# Fitting a minibinder to a dioxygenase beta subunit

How can a small helical protein cover exposed hydrophobic side chains while also satisfying the charges and backbone groups around them? That was the problem at this site on the aromatic-ring-hydroxylating dioxygenase subunit beta from Alphaproteobacteria.

Target sequence: MSKEVAVLPLTAKMVVRSRIESFMAEYVHAIDADRLEEWPNFLTEDAVYRVCTRENYDRGFPLSVMSCRGRGMFHDRISALRTANIYEPHVYCHLVGAVRILESHPRRARAEGNFQVIRTMVDRSMSIYACGRSLDTFSIEGETLKLAERVVILDSRQIDTLLVIPL

Starting 66-residue minibinder: SLLYLRKDIATQKLLRILDENTPEARQQFEDLVQEFLAAATEEEMEEAEEYVADMRDQFEEEMRNR

Modelled complex:
């Protein structure tokens, strides 16, 4: 059934990949620039956002480290970050790897990519804040891409208690 | 009102309990469950209990494999 990616012309796959890579560039730059209030605008009205561990994802456990559905909850999450004083003034840098196109359709696409986030502390020390992959479903409407679903799969179960920024 | 945040925190605590795997793990898990349910409002209780069932399923599965 979902053989469209396998039968699509190479140029169509290259265009979809380029659009997704451009989207991801804007997405991570907004977050790294502390423009977190813009985050909900990258997602569809009823999008699903989940952060889970690789073990839970691979074993089919339903629990997530973070789970949000719908634009209202995305806004609420950012508001909670700003008001709870749990957000520390660190500098984050997302490094996004190459994108694999899993499915491509005229109005939607599925993709995956590796990522890591480097955190730089006030004392200038640097560490890996998060590392893993994302499984994305994009809604495509004309020139506009938005995430309908993002599942972030973290490689480590040793999670910093302050997973406070969107990934 | 903030059940979704408490779910996130509860999952993080569960994962720590499982990773540390001390002799007190089961008691720590039951304490976590009690604290999670005690914070739920009447409107949230059904959803909170469903989440506890998911947490218990994972706890029991991982403990069985130890």
């Amino acid at each position: 059934m979902s053989k469209e990616v396998a039968v699509l012309p190479l140029t169509a796959k290259m265009v979809v990949r380029s659009r997704i890579e451009s989207f991801m560039a804007e997405y991570v730059h907004a977050i790294d620039a502390d423009r977190l209030e813009e985050w909900p605008n990258f997602l569809t009205e009823d999008a699903v956002y989940r952060v889970c561990t690789r073990e839970n994802y691979d074993r089919g456990f339903p629990l997530s480290v973070m789970s949000c559905r719908g634009r209202g909850m995305f806004h609420d999450r950012i508001s909670a970050l700003r008001t709870a004083n749990i957000y520390e003034p660190h500098v984050y840098c997302h490094l996004v790897g190459a994108v694999r196109i899993l499915e491509s359709h005229p109005r939607r696409a599925r993709a995956e990519g590796n990522f890591q986030v480097i955190r730089t502390m006030v004392d200038r020390s640097m560490s890996i804040y998060a590392c893993g992959r994302s499984l994305d479903t994009f809604s495509i409407e004309g020139e506009t891409l938005k995430l309908a679903e993002r599942v972030v799969i973290l490689d480590s179960r040793q999670i910093d208690t302050l997973l406070v920024i969107p990934l | 009102s903030l059940l979704y945040l408490r779910k996130d925190i509860a999952t993080q605590k569960l994962l720590r309990i499982l990773d540390e795997n001390t002799p007190e793990a089961r008691q720590q898990f039951e304490d976590l469950v009690q604290e999670f349910l005690a914070a739920a409002t009447e409107e949230e209780m059904e959803e909170a209990e469903e989440y506890v069932a998911d947490m218990r399923d994972q706890f029991e599965e991982e403990m069985r494999n130890r």

At the outset, the binder's helix 1 lay across the target's Ser64 to Ser67, forming salt bridges with target Arg77 and Arg157. Helix 3 met the target loop carrying Phe61 and Leu63. Each round made one replacement in the best design so far, called the reference. All structures and binding outcomes were computed, and none was tested by experiment.

## Round 1: L15F

Next to the starting design, the L15F variant was predicted to bind better. In helix 1, Leu15 had only grazed the target, whereas Phe15 rested against target Thr53, Val65 and Arg157. The broad ring probably filled space that leucine left open. Binder Ile9 also gained contact with target Leu163, and L15F was carried forward.

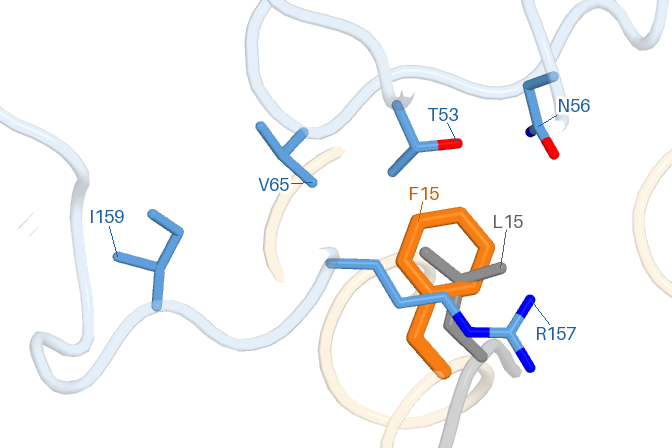
L15F beside target Thr53, Val65 and Arg157, with the old side chain gray, the new one orange and target residues blue. Throughout, dashed lines are the polar contacts of just the one model drawn; the text follows the consensus of the predictions, so the two can differ.

## Round 2: M55K

According to the prediction, the M55K variant bound far worse than the reference. Met55, in helix 3, had lain against target Leu63. With lysine, the binder could not be placed reliably, so there were no new contacts to interpret. Putting a charge against that hydrophobic side chain was a plausible cause.

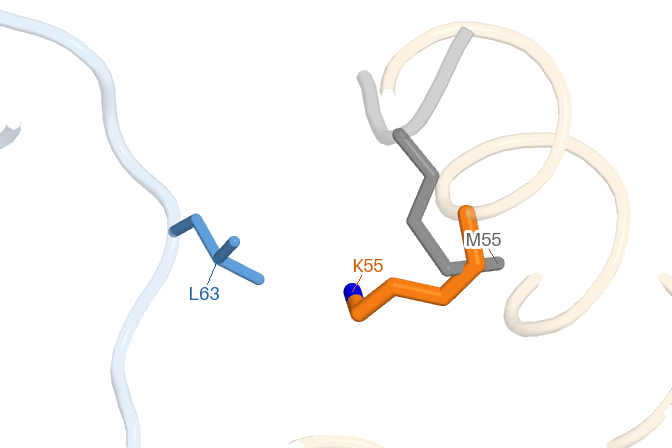
M55K near target Leu63.

## Round 3: M55L

In summary, M55L was a neutral change in predicted binding. Leucine touched target Leu63 just as methionine had. Together with the lysine result, this suggested that hydrophobic character mattered more here than exact shape. The reference kept Met55.

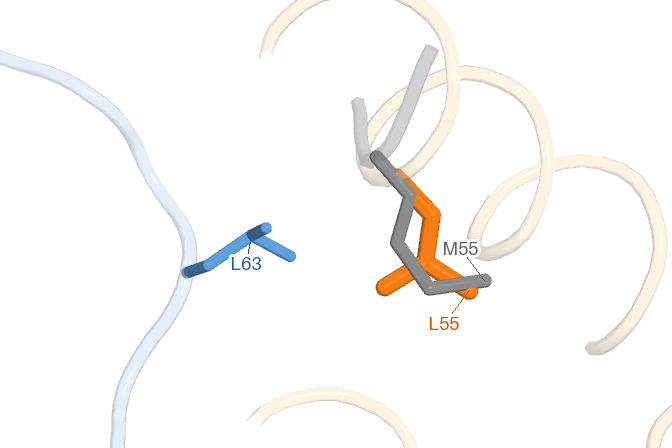
M55L alongside target Leu63.

## Round 4: Y4H

Predicted binding by the Y4H variant surpassed that of the reference. Tyr4, early in helix 1, had leaned on target Met73. His4 preserved that contact and added packing and a hydrogen bond with target Asp76, which binder Leu2 and Leu5 now also touched. The smaller polar ring may have let this end settle closer. The reference became L15F/Y4H.

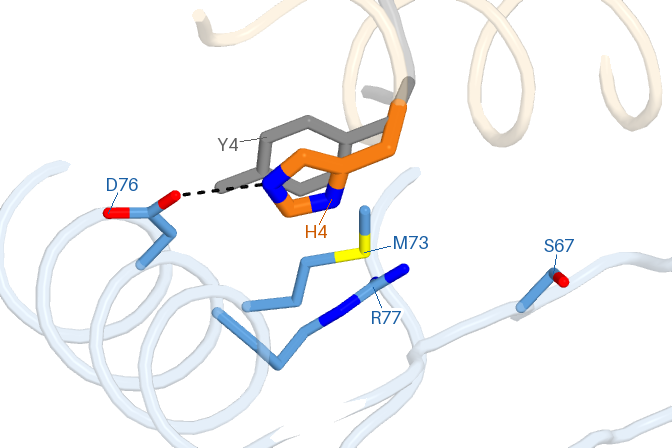
Y4H with target Ser67, Met73, Asp76 and Arg77.

## Round 5: D19K

After D19K, the binder was expected to hold the target far more loosely than the reference did. Asp19 in helix 1 had formed a salt bridge with target Arg157, while Lys19 hydrogen-bonded to target Gln158 instead. That bond apparently could not repay the cost of reversing a charge beside an arginine.

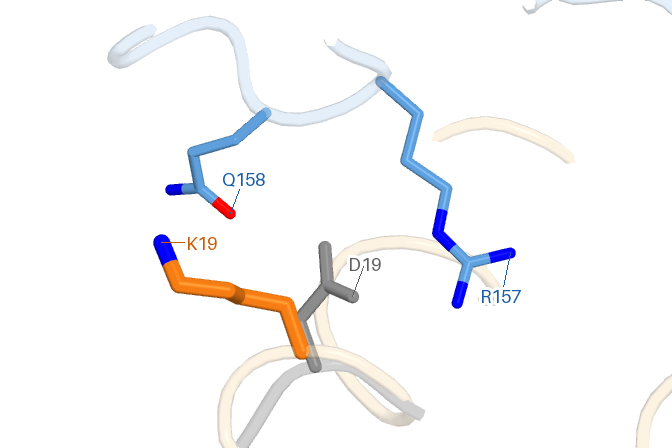
D19K with target Arg157 and Gln158.

## Round 6: I9H

Compared with the reference, the I9H variant was predicted to bind worse. Histidine retained the contact with target Leu163, but its helix 1 neighbors Gln12 and Lys13 lost theirs with target Leu162. Gln12 also lost its hydrogen bond to the backbone of target Thr161. A polar ring probably suited this leucine pair less well than isoleucine did.

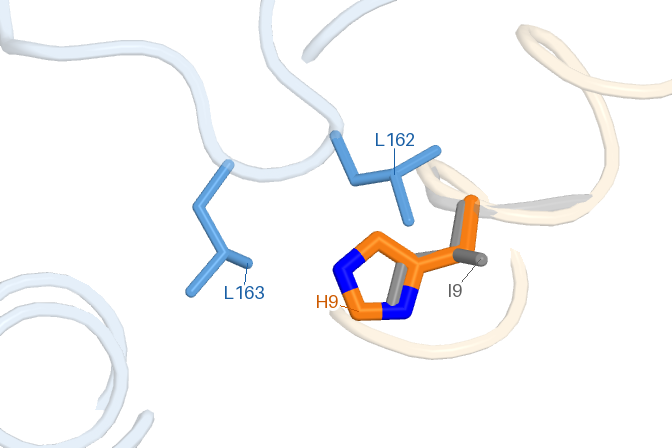
I9H beside target Leu162 and Leu163.

## Round 7: T11E

The prediction had the T11E variant binding far worse than the reference. Thr11 in helix 1 had sat against target Ser64, and with glutamate no dependable arrangement of the complex emerged. A longer, charged side chain may have found too little room or water so near the target's backbone.

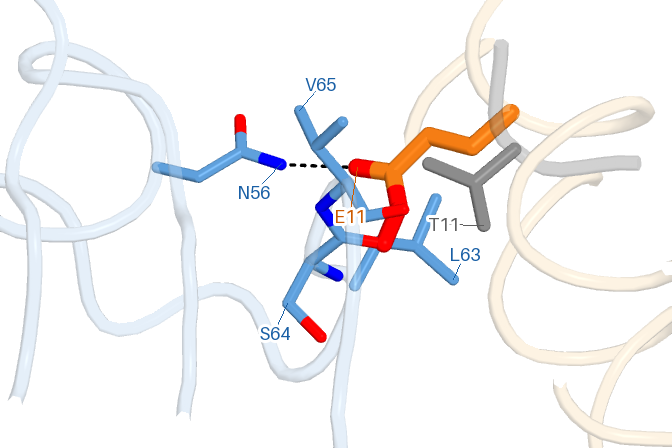
T11E near target Leu63, Ser64 and Val65.

## Round 8: F15L

F15L amounted to a setback in computed binding. The restored leucine only skimmed target Thr53, Val65 and Arg157, where the ring had packed, and binder Ile9 lost target Leu163. This reversal supported the reading of round 1, now with His4 present.

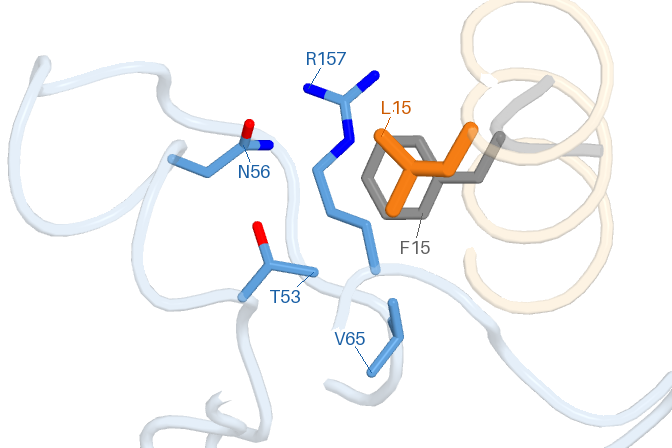
F15L with target Thr53, Asn56, Val65 and Arg157.

## Round 9: Q58W

Modelled binding by the Q58W variant trailed that of the reference. Gln58 in helix 3 had hydrogen-bonded to target Asn56 while touching target Phe61 and Leu63. Tryptophan spread further, onto target Glu55 and Arg59, but the hydrogen bond vanished and binder Met55 parted from target Leu63. The added surface seemingly did not cover those losses.

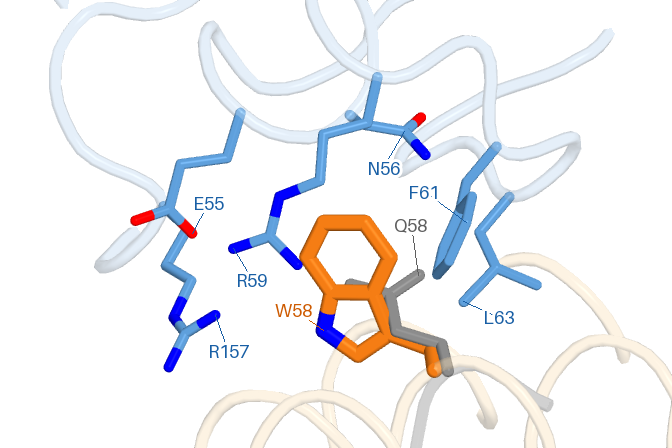
Q58W among target Glu55, Asn56, Arg59, Phe61 and Leu63.

## Round 10: N65W

After N65W, the binder was predicted to hold on about as tightly as the reference. Asn65, at the end of helix 3, had scarcely reached target Arg59, and tryptophan found no lasting partner. The position was probably too peripheral to matter, and Asn65 stayed.

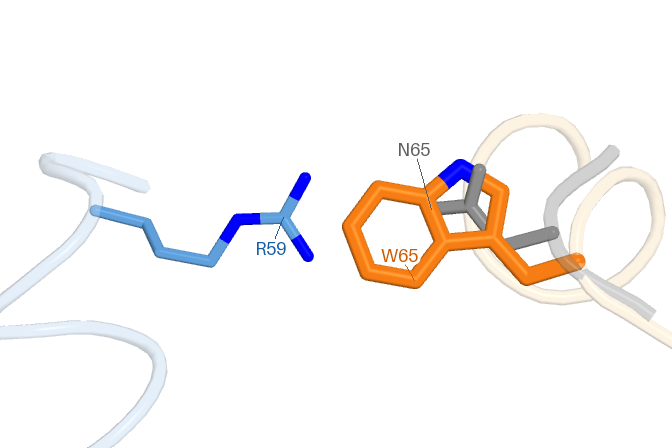
N65W with target Arg59.

## Round 11: R16M

Set against the reference, the R16M variant bound worse in the prediction. From helix 1, Arg16 had hydrogen-bonded to the backbone of target Ile159 and Asp160 and lain along target Leu162. Methionine, whose side chain cannot donate hydrogen bonds, merely brushed that leucine. Losing this grip on the loop likely explained the decline.

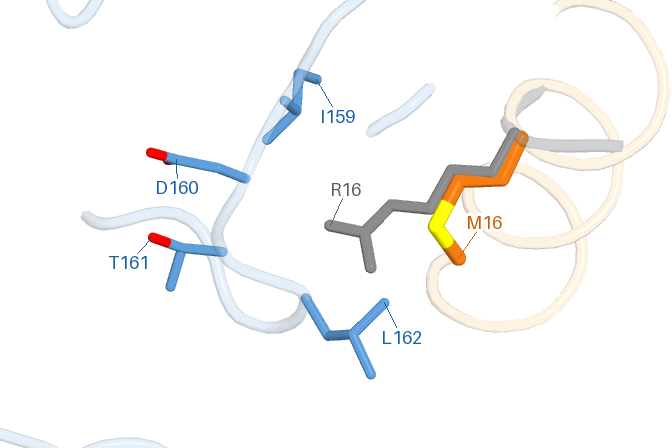
R16M beside target Ile159, Asp160, Thr161 and Leu162.

## Round 12: T11I

According to the computation, the T11I variant bound far worse than the reference. Isoleucine extended threonine's contact with target Ser64 to target Leu63 and Val65. However, binder Ile9, Gln12 and Lys13 lost interactions with the target's Thr161 to Leu163. As with glutamate, extra bulk may have kept helix 1 from seating properly.

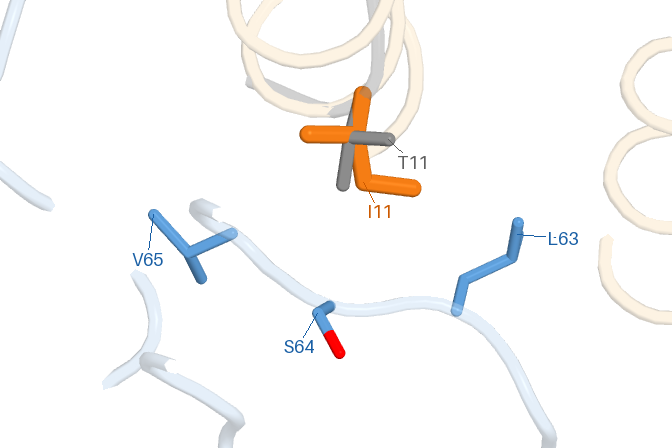
T11I with target Leu63, Ser64 and Val65.

## Round 13: I9F

In brief, I9F was a predicted setback. Phenylalanine reached target Leu162 as well as Leu163, isoleucine's partner, while binder Leu5 lost target Asp76. The contacts did not clearly explain the result, though the histidine variant also hinted that rings fitted poorly here.

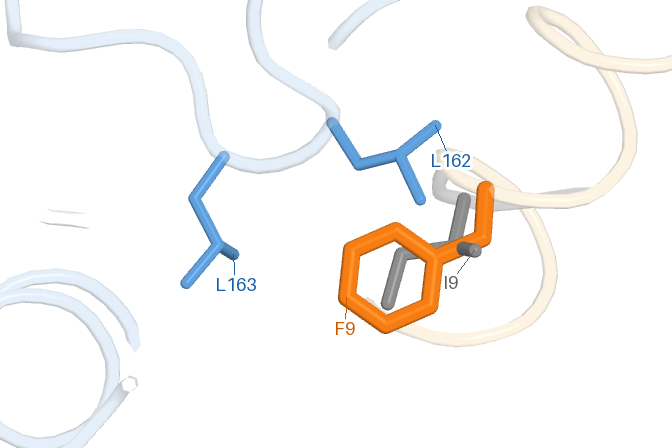
I9F alongside target Leu162 and Leu163.

## Round 14: F15D

Computed binding by the F15D variant fell far behind that of the reference. Aspartate formed a salt bridge with target Arg157 but gave up the ring's packing against target Thr53 and Val65. Binder Leu2, Leu5 and Ile9 lost contacts too. Covering this patch appeared to be worth more than pairing its charge.

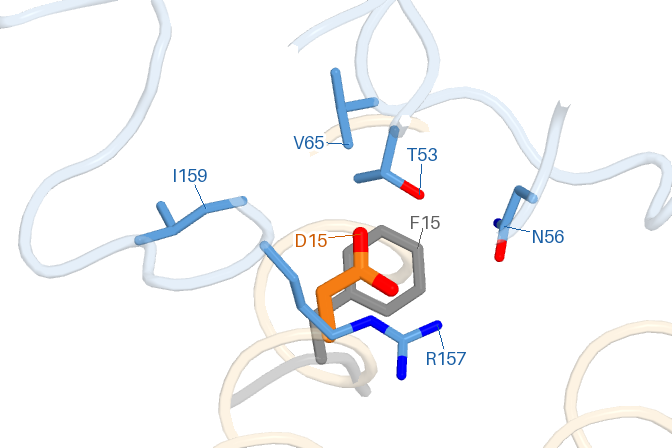
F15D among target Thr53, Val65, Arg157 and Ile159.

## Round 15: F15N

After F15N, the binder was expected to hold on more loosely than the reference. Asparagine still touched target Arg157 but no longer packed against target Thr53 or Val65. Like leucine and aspartate, it seemed too small for the space, though its lack of charge may have made it less costly than aspartate.

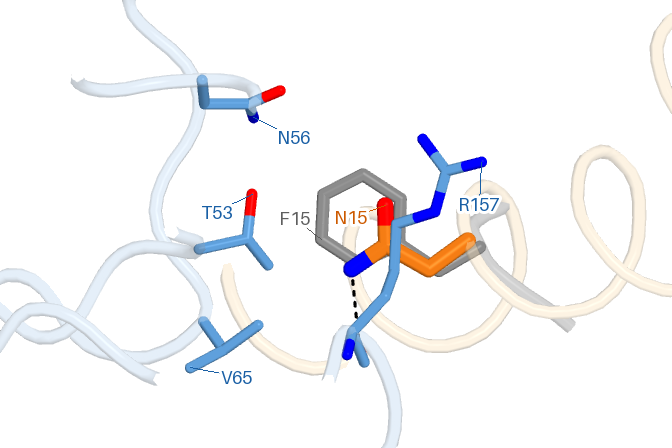
F15N near target Thr53, Asn56, Val65 and Arg157.

## Round 16: D54Y

Next to the reference, the D54Y variant was predicted to bind worse. Asp54 in helix 3 had touched target Pro62, and tyrosine reached target Leu63 as well. Nothing was visibly lost, so the contacts left this outcome unexplained.

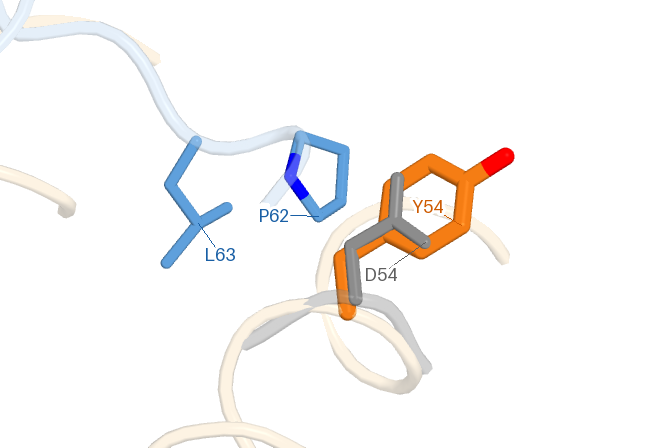
D54Y beside target Pro62 and Leu63.

## The resulting design

The best design overall was Y4H/L15F, with a confidently modelled interface and far better predicted binding than the start.

Final sequence: SLLHLRKDIATQKLFRILDENTPEARQQFEDLVQEFLAAATEEEMEEAEEYVADMRDQFEEEMRNR

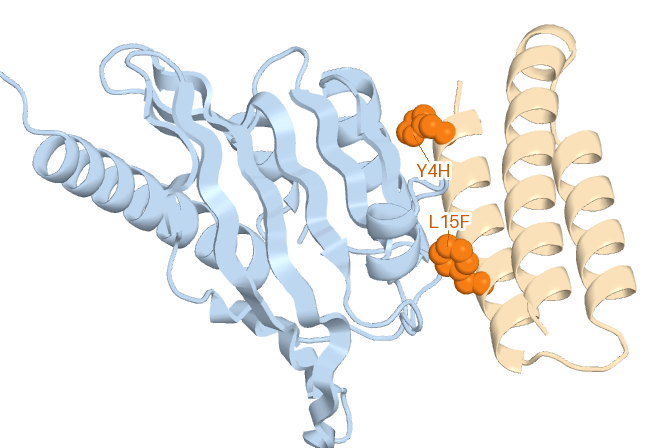
The final complex, with the target pale blue, the binder pale orange and the Y4H/L15F side chains as orange spheres.

## What this target wants from a binder

On binder helix 1, the predictions favored an aromatic ring at position 15 to cover target Thr53, Val65 and Arg157, and histidine at position 4 to hydrogen-bond with target Asp76. They also favored a small residue like threonine at 11, aliphatic isoleucine at 9 against target Leu163, arginine at 16 for the backbone of target Ile159 and Asp160, and an acid at 19 facing target Arg157.

On helix 3, they favored methionine or leucine at 55 against target Leu63, and glutamine at 58 to bond with target Asn56. Binder Asp8, Glu61 and Glu62 paired with target Arg77, Arg59 and Arg157 respectively, although those positions were never varied.

The predictions disfavored lysine at binder positions 19 and 55, larger side chains at 11, smaller ones at 15, methionine at 16, and rings at 9, 54 and 58. Touching more of the target was not enough by itself, particularly when existing hydrogen bonds or packing were lost in exchange.